# Mutating a minibinder against a YdhG-like protein

The target is a YdhG-like domain-containing protein from Microbacteriaceae.

Target sequence: MPDQTETFSADERKAMKTRAAELKKRENGDAEVRKIIDVMTDEEQAIALRIHEAILEQVPQLQPKLRYGQPAYYLDGTVLCFFMAASKYKTASSIFGFDDATRVRDGDMWPSSYAIQNLSTADEKRLLDLVKRAAG

Starting binder: MEEKIEILKKAFDENFPEFVEEIREFIDKLGGNATPEQKKSIVEKKVRSFLRPLLILANALLQS

Predicted complex (target, then binder):
């Protein structure tokens, strides 16, 4: 079988190199975010990791990155949503927020952030539906 | 109350220098590829985004 690169045009090879760099950047951000999740409390890890993995799987256009030393998810270089661990900020619950809440608008009202004590499968689905909507 | 205010101050102080460098680098990258109006709009959005977590944190801390 011929080398895969020999069946592609120069333009196709450039696109493949660009995509490979983007995937590497995504892998690096994934690793950075996971390191921070690992130092959260057990309860926070359970919530943050489920959200993190669900976003990476269901919203592949988002890039994970640390912001404020906490998990954040970027669309085309602009932060879309983020997680704030309760233990870091001494809040009653962890928080999942949207940078521009109008992206999750539903008529004349919209959420700006969620306080999360626990994350059921139904809650996870609702949250991911909002993240998908915000991402467009 | 005083402890909650200090949490807010710490979050700002720890993250503001990195934000300033991010803005400086972003403006440098834009160069001649964007109009002054586009640069202003983007910078305003980035400032708003930087402050967003502080607003959410303030609401969560200062209401309790």
């Amino acid at each position: 079988m011929p080398d895969q690169t020999e069946t592609f045009s120069a333009d196709e090879r450039k696109a493949m190199k660009t995509r490979a760099a983007e995937l590497k950047k995504r892998e690096n951000g994934d690793a950075e975010v996971r390191k921070i999740i690992d130092v959260m409390t057990d309860e926070e890890q359970a919530i943050a990791l489920r959200i993190h993995e669900a976003i990476l799987e269901q919203v592949p256009q988002l890039q994970p990155k640390l912001r404020y030393g906490q998990p954040a998810y970027y669309l085309d270089g602009t932060v879309l949503c983020f997680f704030m661990a309760a233990s870091k900020y001494k809040t009653a619950s962890s928080i999942f927020g949207f940078d521009d809440a109008t992206r999750v608008r539903d008529g004349d009202m919209w959420p700006s952030s969620y306080a999360i004590q626990n994350l059921s499968t139904a809650d996870e689905k609702r949250l991911l539906d909002l993240v998908k909507r915000a991402a467009g | 109350m005083e402890e909650k205010i200090e949490i807010l101050k710490k979050a700002f102080d720890e993250n503001f220098p990195e934000f300033v460098e991010e803005i400086r680098e972003f403006i440098d990258k834009l160069g001649g590829n964007a109009t002054p109006e586009q640069k202003k709009s983007i910078v305003e959005k980035k400032v708003r985004s930087f402050l967003r977590p502080l607003l959410i944190l303030a609401n969560a801390l200062l209401q309790s």

Every structure and effect described here is computed rather than measured, resting on how a prediction model rates the interface.

## 1. A11L + L54M

Binder Ala11 grazes target Tyr68 and Tyr89, and Leu54 rests against Tyr68. What does A11L + L54M do?

Predicted binding is about the same, so the starting design remains the incumbent. Leu11 reaches target Tyr89 while Met54 lets go of Tyr68, perhaps an even trade.

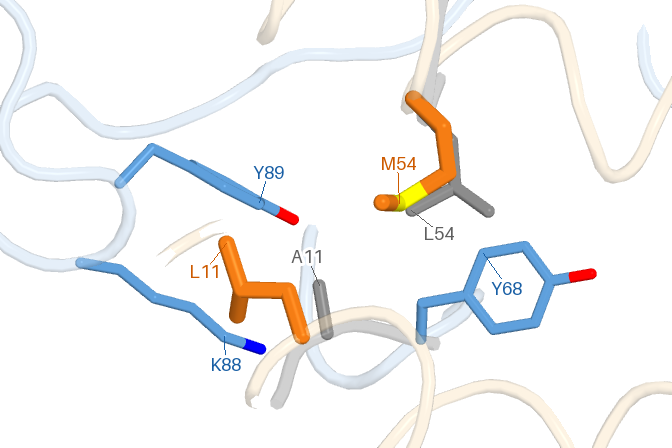
A11L + L54M, with old side chains gray, new ones orange, and target Tyr68, Lys88 and Tyr89 blue. Throughout, dashed lines are the polar contacts of just the one model drawn; the text goes by what most predictions agree on, which may be fewer bonds.

## 2. N15D + L54M

Binder Asn15 and Leu54 both touch target Tyr68. How does N15D + L54M fare?

The pair is predicted to be tolerated, and the incumbent stays. Asp15 keeps Tyr68 and forms a salt bridge with target Lys88, a gain possibly offset by Met54 again losing contact.

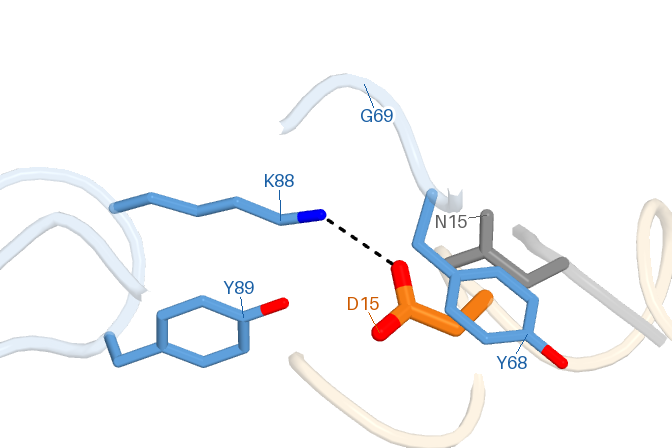
N15D beside target Tyr68, Lys88 and Tyr89.

## 3. E2K + K46V

Binder Glu2 has no steady target contact, and Lys46 only brushes target Gly77. What follows from E2K + K46V?

This candidate comes out far ahead in the prediction and becomes the incumbent. Neither new residue steadily touches the target. Binder Glu18 engages target Arg67 and Tyr68, but it also reached Tyr68 in the earlier candidates, so the contacts leave the gain unexplained.

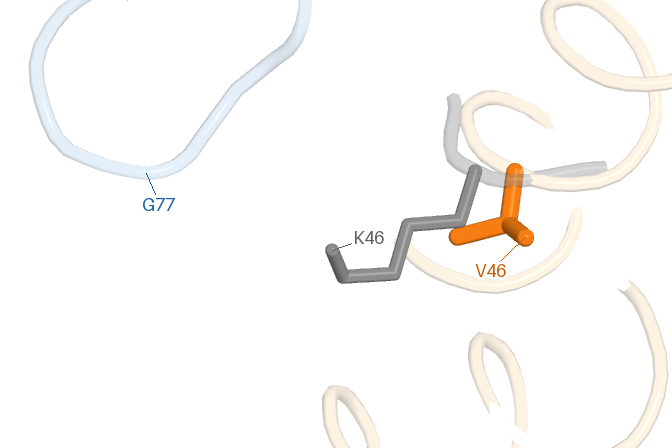
K46V near target Gly77.

## 4. P53W

Pro53, in the binder's second helix, lies against target Tyr68, Phe82 and Met84. What happens with P53W?

Predicted binding is much stronger, and the mutation is carried forward. Trp53 keeps those partners and adds target Tyr89. Its broad ring probably fills this hydrophobic patch more fully, and replacing proline may also steady the helix.

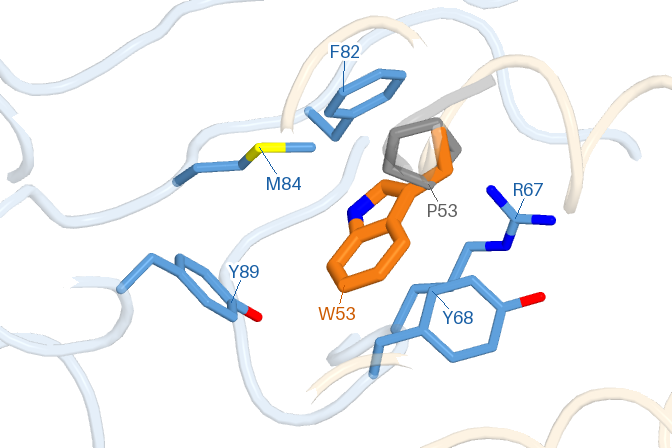
P53W among target Tyr68, Phe82, Met84 and Tyr89.

## 5. F19M + V20L

In the binder's first helix, Phe19 skims target Tyr68 and Val20 makes no lasting target contact. Does F19M + V20L matter?

The candidate is a better predicted binder and takes over as incumbent. Met19 and Leu20 gain no contacts, and binder Glu22 loses its bonds to target Arg67 and Tyr68. The interface offers no explanation; packing within the binder may be responsible.

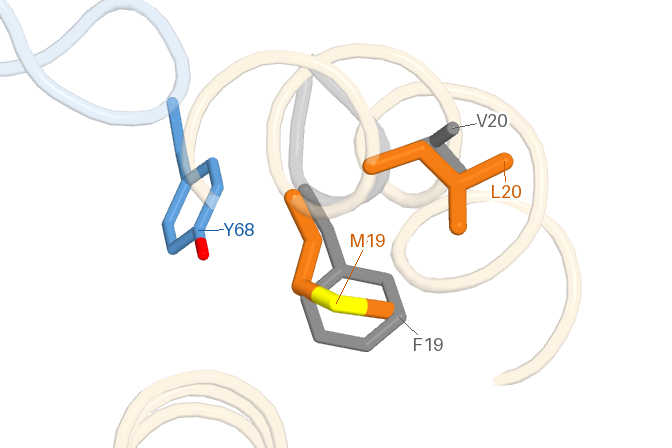
F19M + V20L near target Tyr68.

## 6. E14V + L57A

Binder Glu14 has no steady target partner, while Leu57 covers target Met84 and Tyr89. How does E14V + L57A compare?

It comes out behind in the prediction and is dropped. Val14 stays off the target, and Ala57 retains only Met84. A methyl group is probably too short to reach Tyr89, though either mutation could contribute.

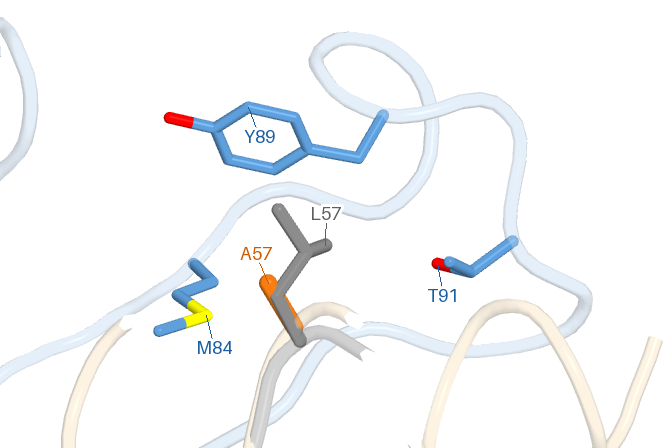
L57A beside target Met84, Tyr89 and Thr91.

## 7. N15F

Binder Asn15 leans on target Tyr68. What does N15F bring?

Predicted binding is weaker, so asparagine stays. Phe15 touches target Tyr68 and also Gly69, so lost contact is not the explanation. A bulky nonpolar ring may suit this target loop less well than a small polar group.

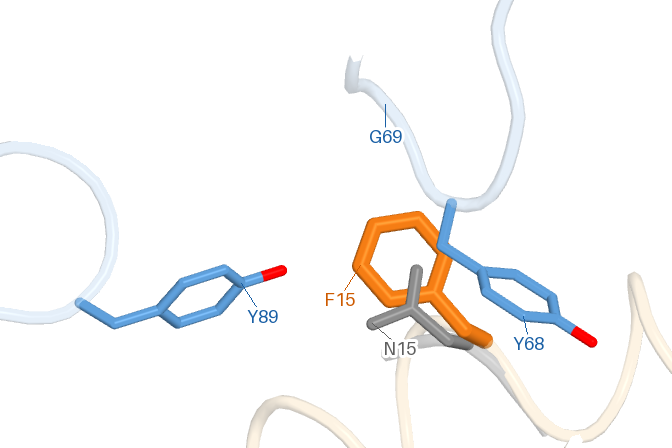
N15F beside target Tyr68, Gly69 and Tyr89.

## 8. W53M + I56L

Binder Trp53 spans target Tyr68, Phe82, Met84 and Tyr89, and Ile56 meets target Phe82, Met84 and Ser113. What is the effect of W53M + I56L?

The pair is predicted to destabilize the complex and is set aside. Met53 loses Phe82 and Tyr89, and Leu56 loses Met84. Thinner coverage of the hydrophobic patch is the likely cost, though the mutations' shares cannot be separated.

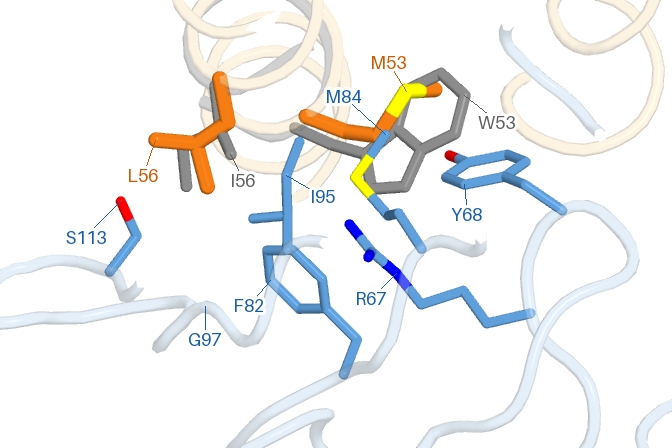
W53M + I56L among target Tyr68, Phe82, Met84 and Ser113.

## 9. I7V + L57F

Binder Ile7 contacts target Tyr89 and Lys90, and Leu57 contacts target Met84 and Tyr89. Where does I7V + L57F land?

It falls far behind the incumbent in the prediction. Val7 loses Tyr89, Phe57 keeps leucine's partners, and binder Leu61 shifts from target Thr91 to Lys90. Shrinking one side chain while enlarging the other may upset the fit around Tyr89.

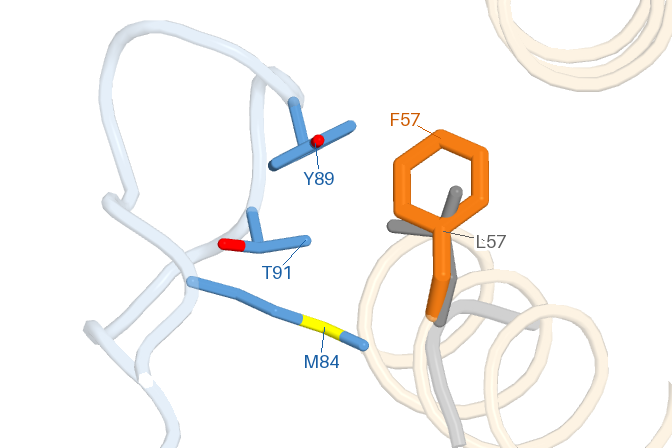
L57F beside target Met84, Tyr89 and Thr91.

## 10. A11G + R52L

Binder Ala11 grazes target Tyr89, while Arg52 forms a salt bridge with target Asp99 and hydrogen bonds to its backbone. What does A11G + R52L change?

Predicted binding hardly moves, and the incumbent stays. Gly11 has no steady contact, and Leu52 simply rests against Asp99. This suggests that arginine's polar bonds are dispensable, at least in this pairing.

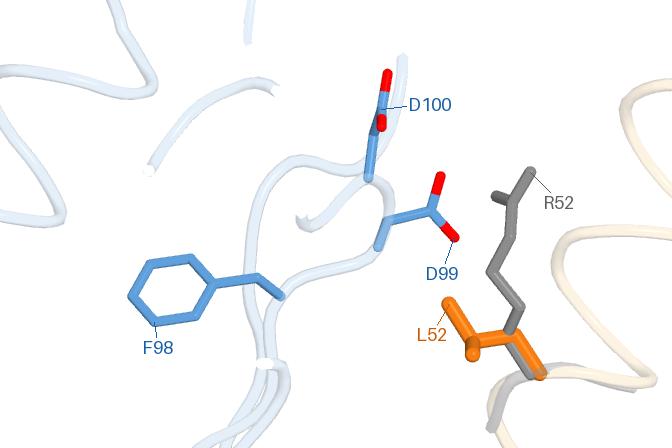
R52L near target Phe98, Asp99 and Asp100.

## 11. E18K + L61F

Binder Glu18 lies against target Tyr68 and hydrogen bonds to its backbone, and Leu61 touches target Thr91. How does E18K + L61F perform?

The pair is predicted to be severely damaging and is discarded. Both residues keep their partners, but Lys18 loses the hydrogen bond. Positive charge near target Arg67 may be unfavorable, and the bulk of Phe61 could also contribute.

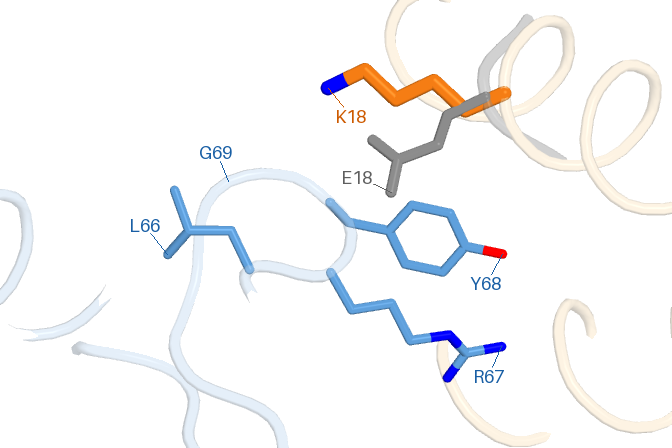
E18K beside target Arg67, Tyr68 and Gly69.

## 12. S49P + R52Y

Binder Ser49 hydrogen bonds to target Arg67 and Asp99, and Arg52 also holds Asp99. What comes of S49P + R52Y?

The result is a poorer predicted binder than the incumbent. Tyr52 touches target Phe82 and Asp99 and bonds to the backbone of Phe98 and Ser112. Pro49 meets target Val79 but loses serine's bonds, and binder Lys45 releases target Thr78. Those losses, or proline's strain on the helix, may outweigh the gains.

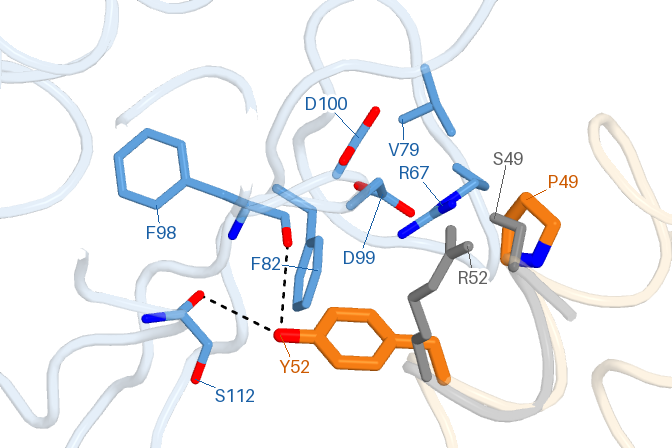
S49P + R52Y among target Arg67, Val79, Phe82 and Asp99.

## 13. I56V

Binder Ile56 sits against target Phe82, Met84 and Ser113. Does trimming a carbon with I56V make a difference?

Predicted binding weakens, so isoleucine is retained. Val56 keeps Phe82 and Met84 but exchanges Ser113 for target Ile95. The longer side chain probably fills this space better.

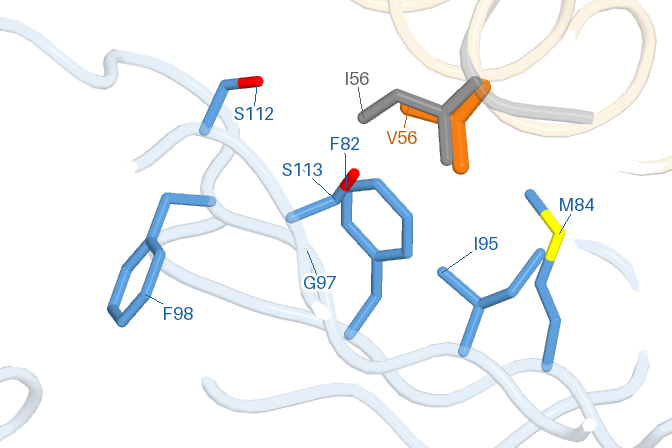
I56V among target Phe82, Met84, Ile95 and Ser113.

## 14. E18H + S49R

Binder Glu18 hydrogen bonds to the backbone of target Tyr68, and Ser49 to target Arg67 and Asp99. What happens with E18H + S49R?

The prediction puts this candidate behind the incumbent. His18 still touches Tyr68 and Arg49 lies against target Thr78 and Asp99, but those hydrogen bonds vanish, and binder Lys45 again loses Thr78. Contact alone seems a poor substitute for these polar links.

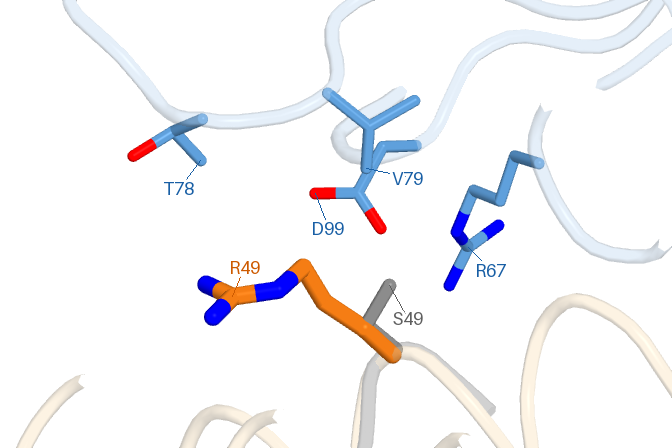
S49R near target Arg67, Thr78 and Asp99.

## 15. R52K + S64N

Binder Arg52 pairs with target Asp99, and the terminal Ser64 touches target Thr91 and Ala92. How does R52K + S64N fare?

It is predicted to be damaging and is not kept. Lys52 bonds to the backbone of target Phe98 and Asp99 but forms no salt bridge. Asn64 bonds to the Ala92 backbone and leaves Thr91. Since Leu52 was tolerated without a salt bridge, the terminal mutation may share responsibility.

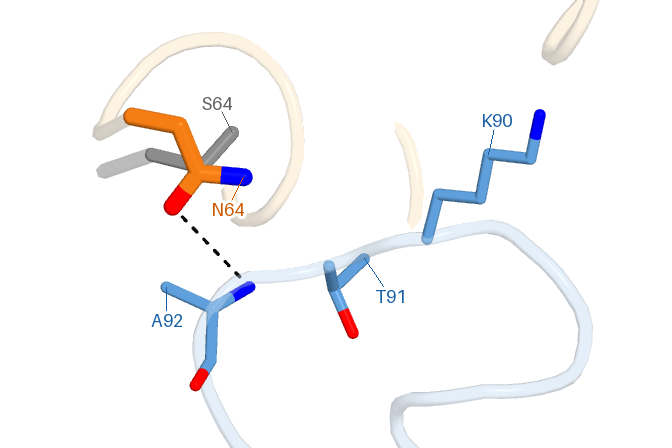
S64N beside target Lys90, Thr91 and Ala92.

## 16. R52G + Q63S

With binder Arg52 holding target Asp99 and Gln63 just brushing target Ala92, what does R52G + Q63S do?

Predicted binding is weaker, and the incumbent stands. Neither Gly52 nor Ser63 keeps a steady target contact. The lost contacts or glycine's flexibility might matter, but neither mutation is tested alone.

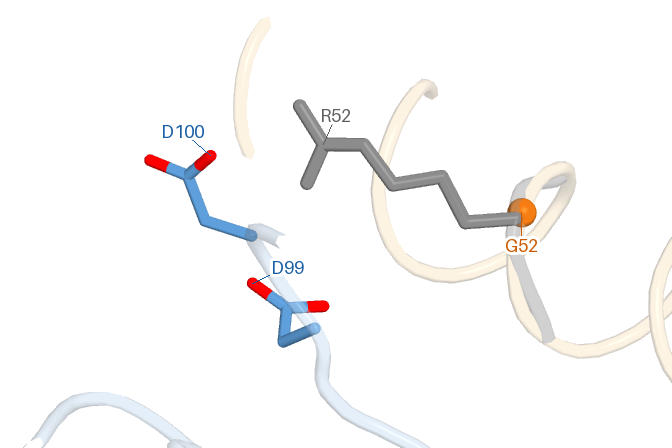
R52G near target Asp99 and Asp100.

## 17. E6K + R52G

Binder Glu6 has no lasting target contact, whereas Arg52 bonds to target Asp99. How does E6K + R52G compare?

It comes out about level in the prediction, leaving the incumbent in place. Neither Lys6 nor Gly52 engages the target. Losing arginine is therefore not always costly: Q63S may explain the previous decline, or Lys6 may compensate in a way the contacts do not show.

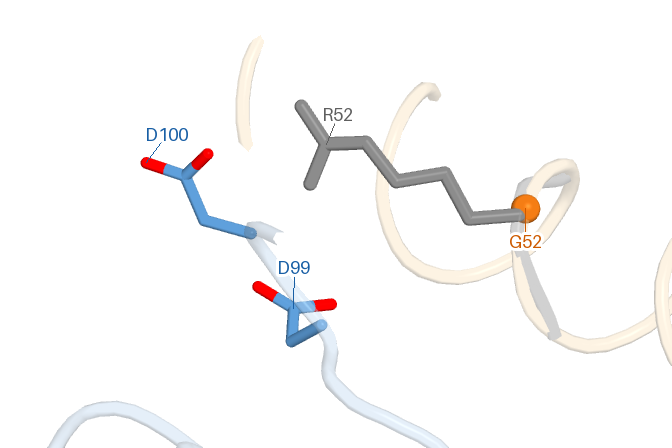
R52G beside target Asp99 and Asp100.

## What the predictions favor

The best design carries E2K + F19M + V20L + K46V + P53W. It is a far better predicted binder than the start, and its interface is modelled with confidence.

Final binder: MKEKIEILKKAFDENFPEMLEEIREFIDKLGGNATPEQKKSIVEKVVRSFLRWLLILANALLQS

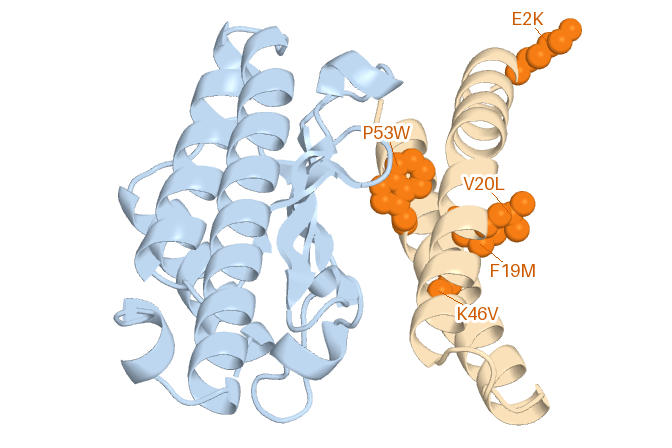
The whole final complex, with the target pale blue, the binder pale orange and side chains that differ from the start as orange spheres.

The predictions favor a closely fitted hydrophobic face over target Tyr68, Phe82, Met84 and Tyr89. Single mutations support tryptophan over proline at binder position 53 and isoleucine over valine at 56. Paired mutations suggest keeping the aliphatic Ile7, Leu57 and Leu61, since candidates that shrink 7 or 57, or put phenylalanine at 57 or 61, fall behind.

Around that face, they favor a small polar residue at binder position 15 and, on paired evidence, hydrogen bonds from Glu18 to the target Tyr68 backbone and from Ser49 to target Arg67 and Asp99. They argue against phenylalanine at 15 and, less directly, lysine or histidine at 18 and proline or arginine at 49. Binder Arg52 is replaceable in some pairings, though no replacement comes out ahead. The pairs E2K + K46V and F19M + V20L are also predicted to be advantageous, despite making almost no contact with the target.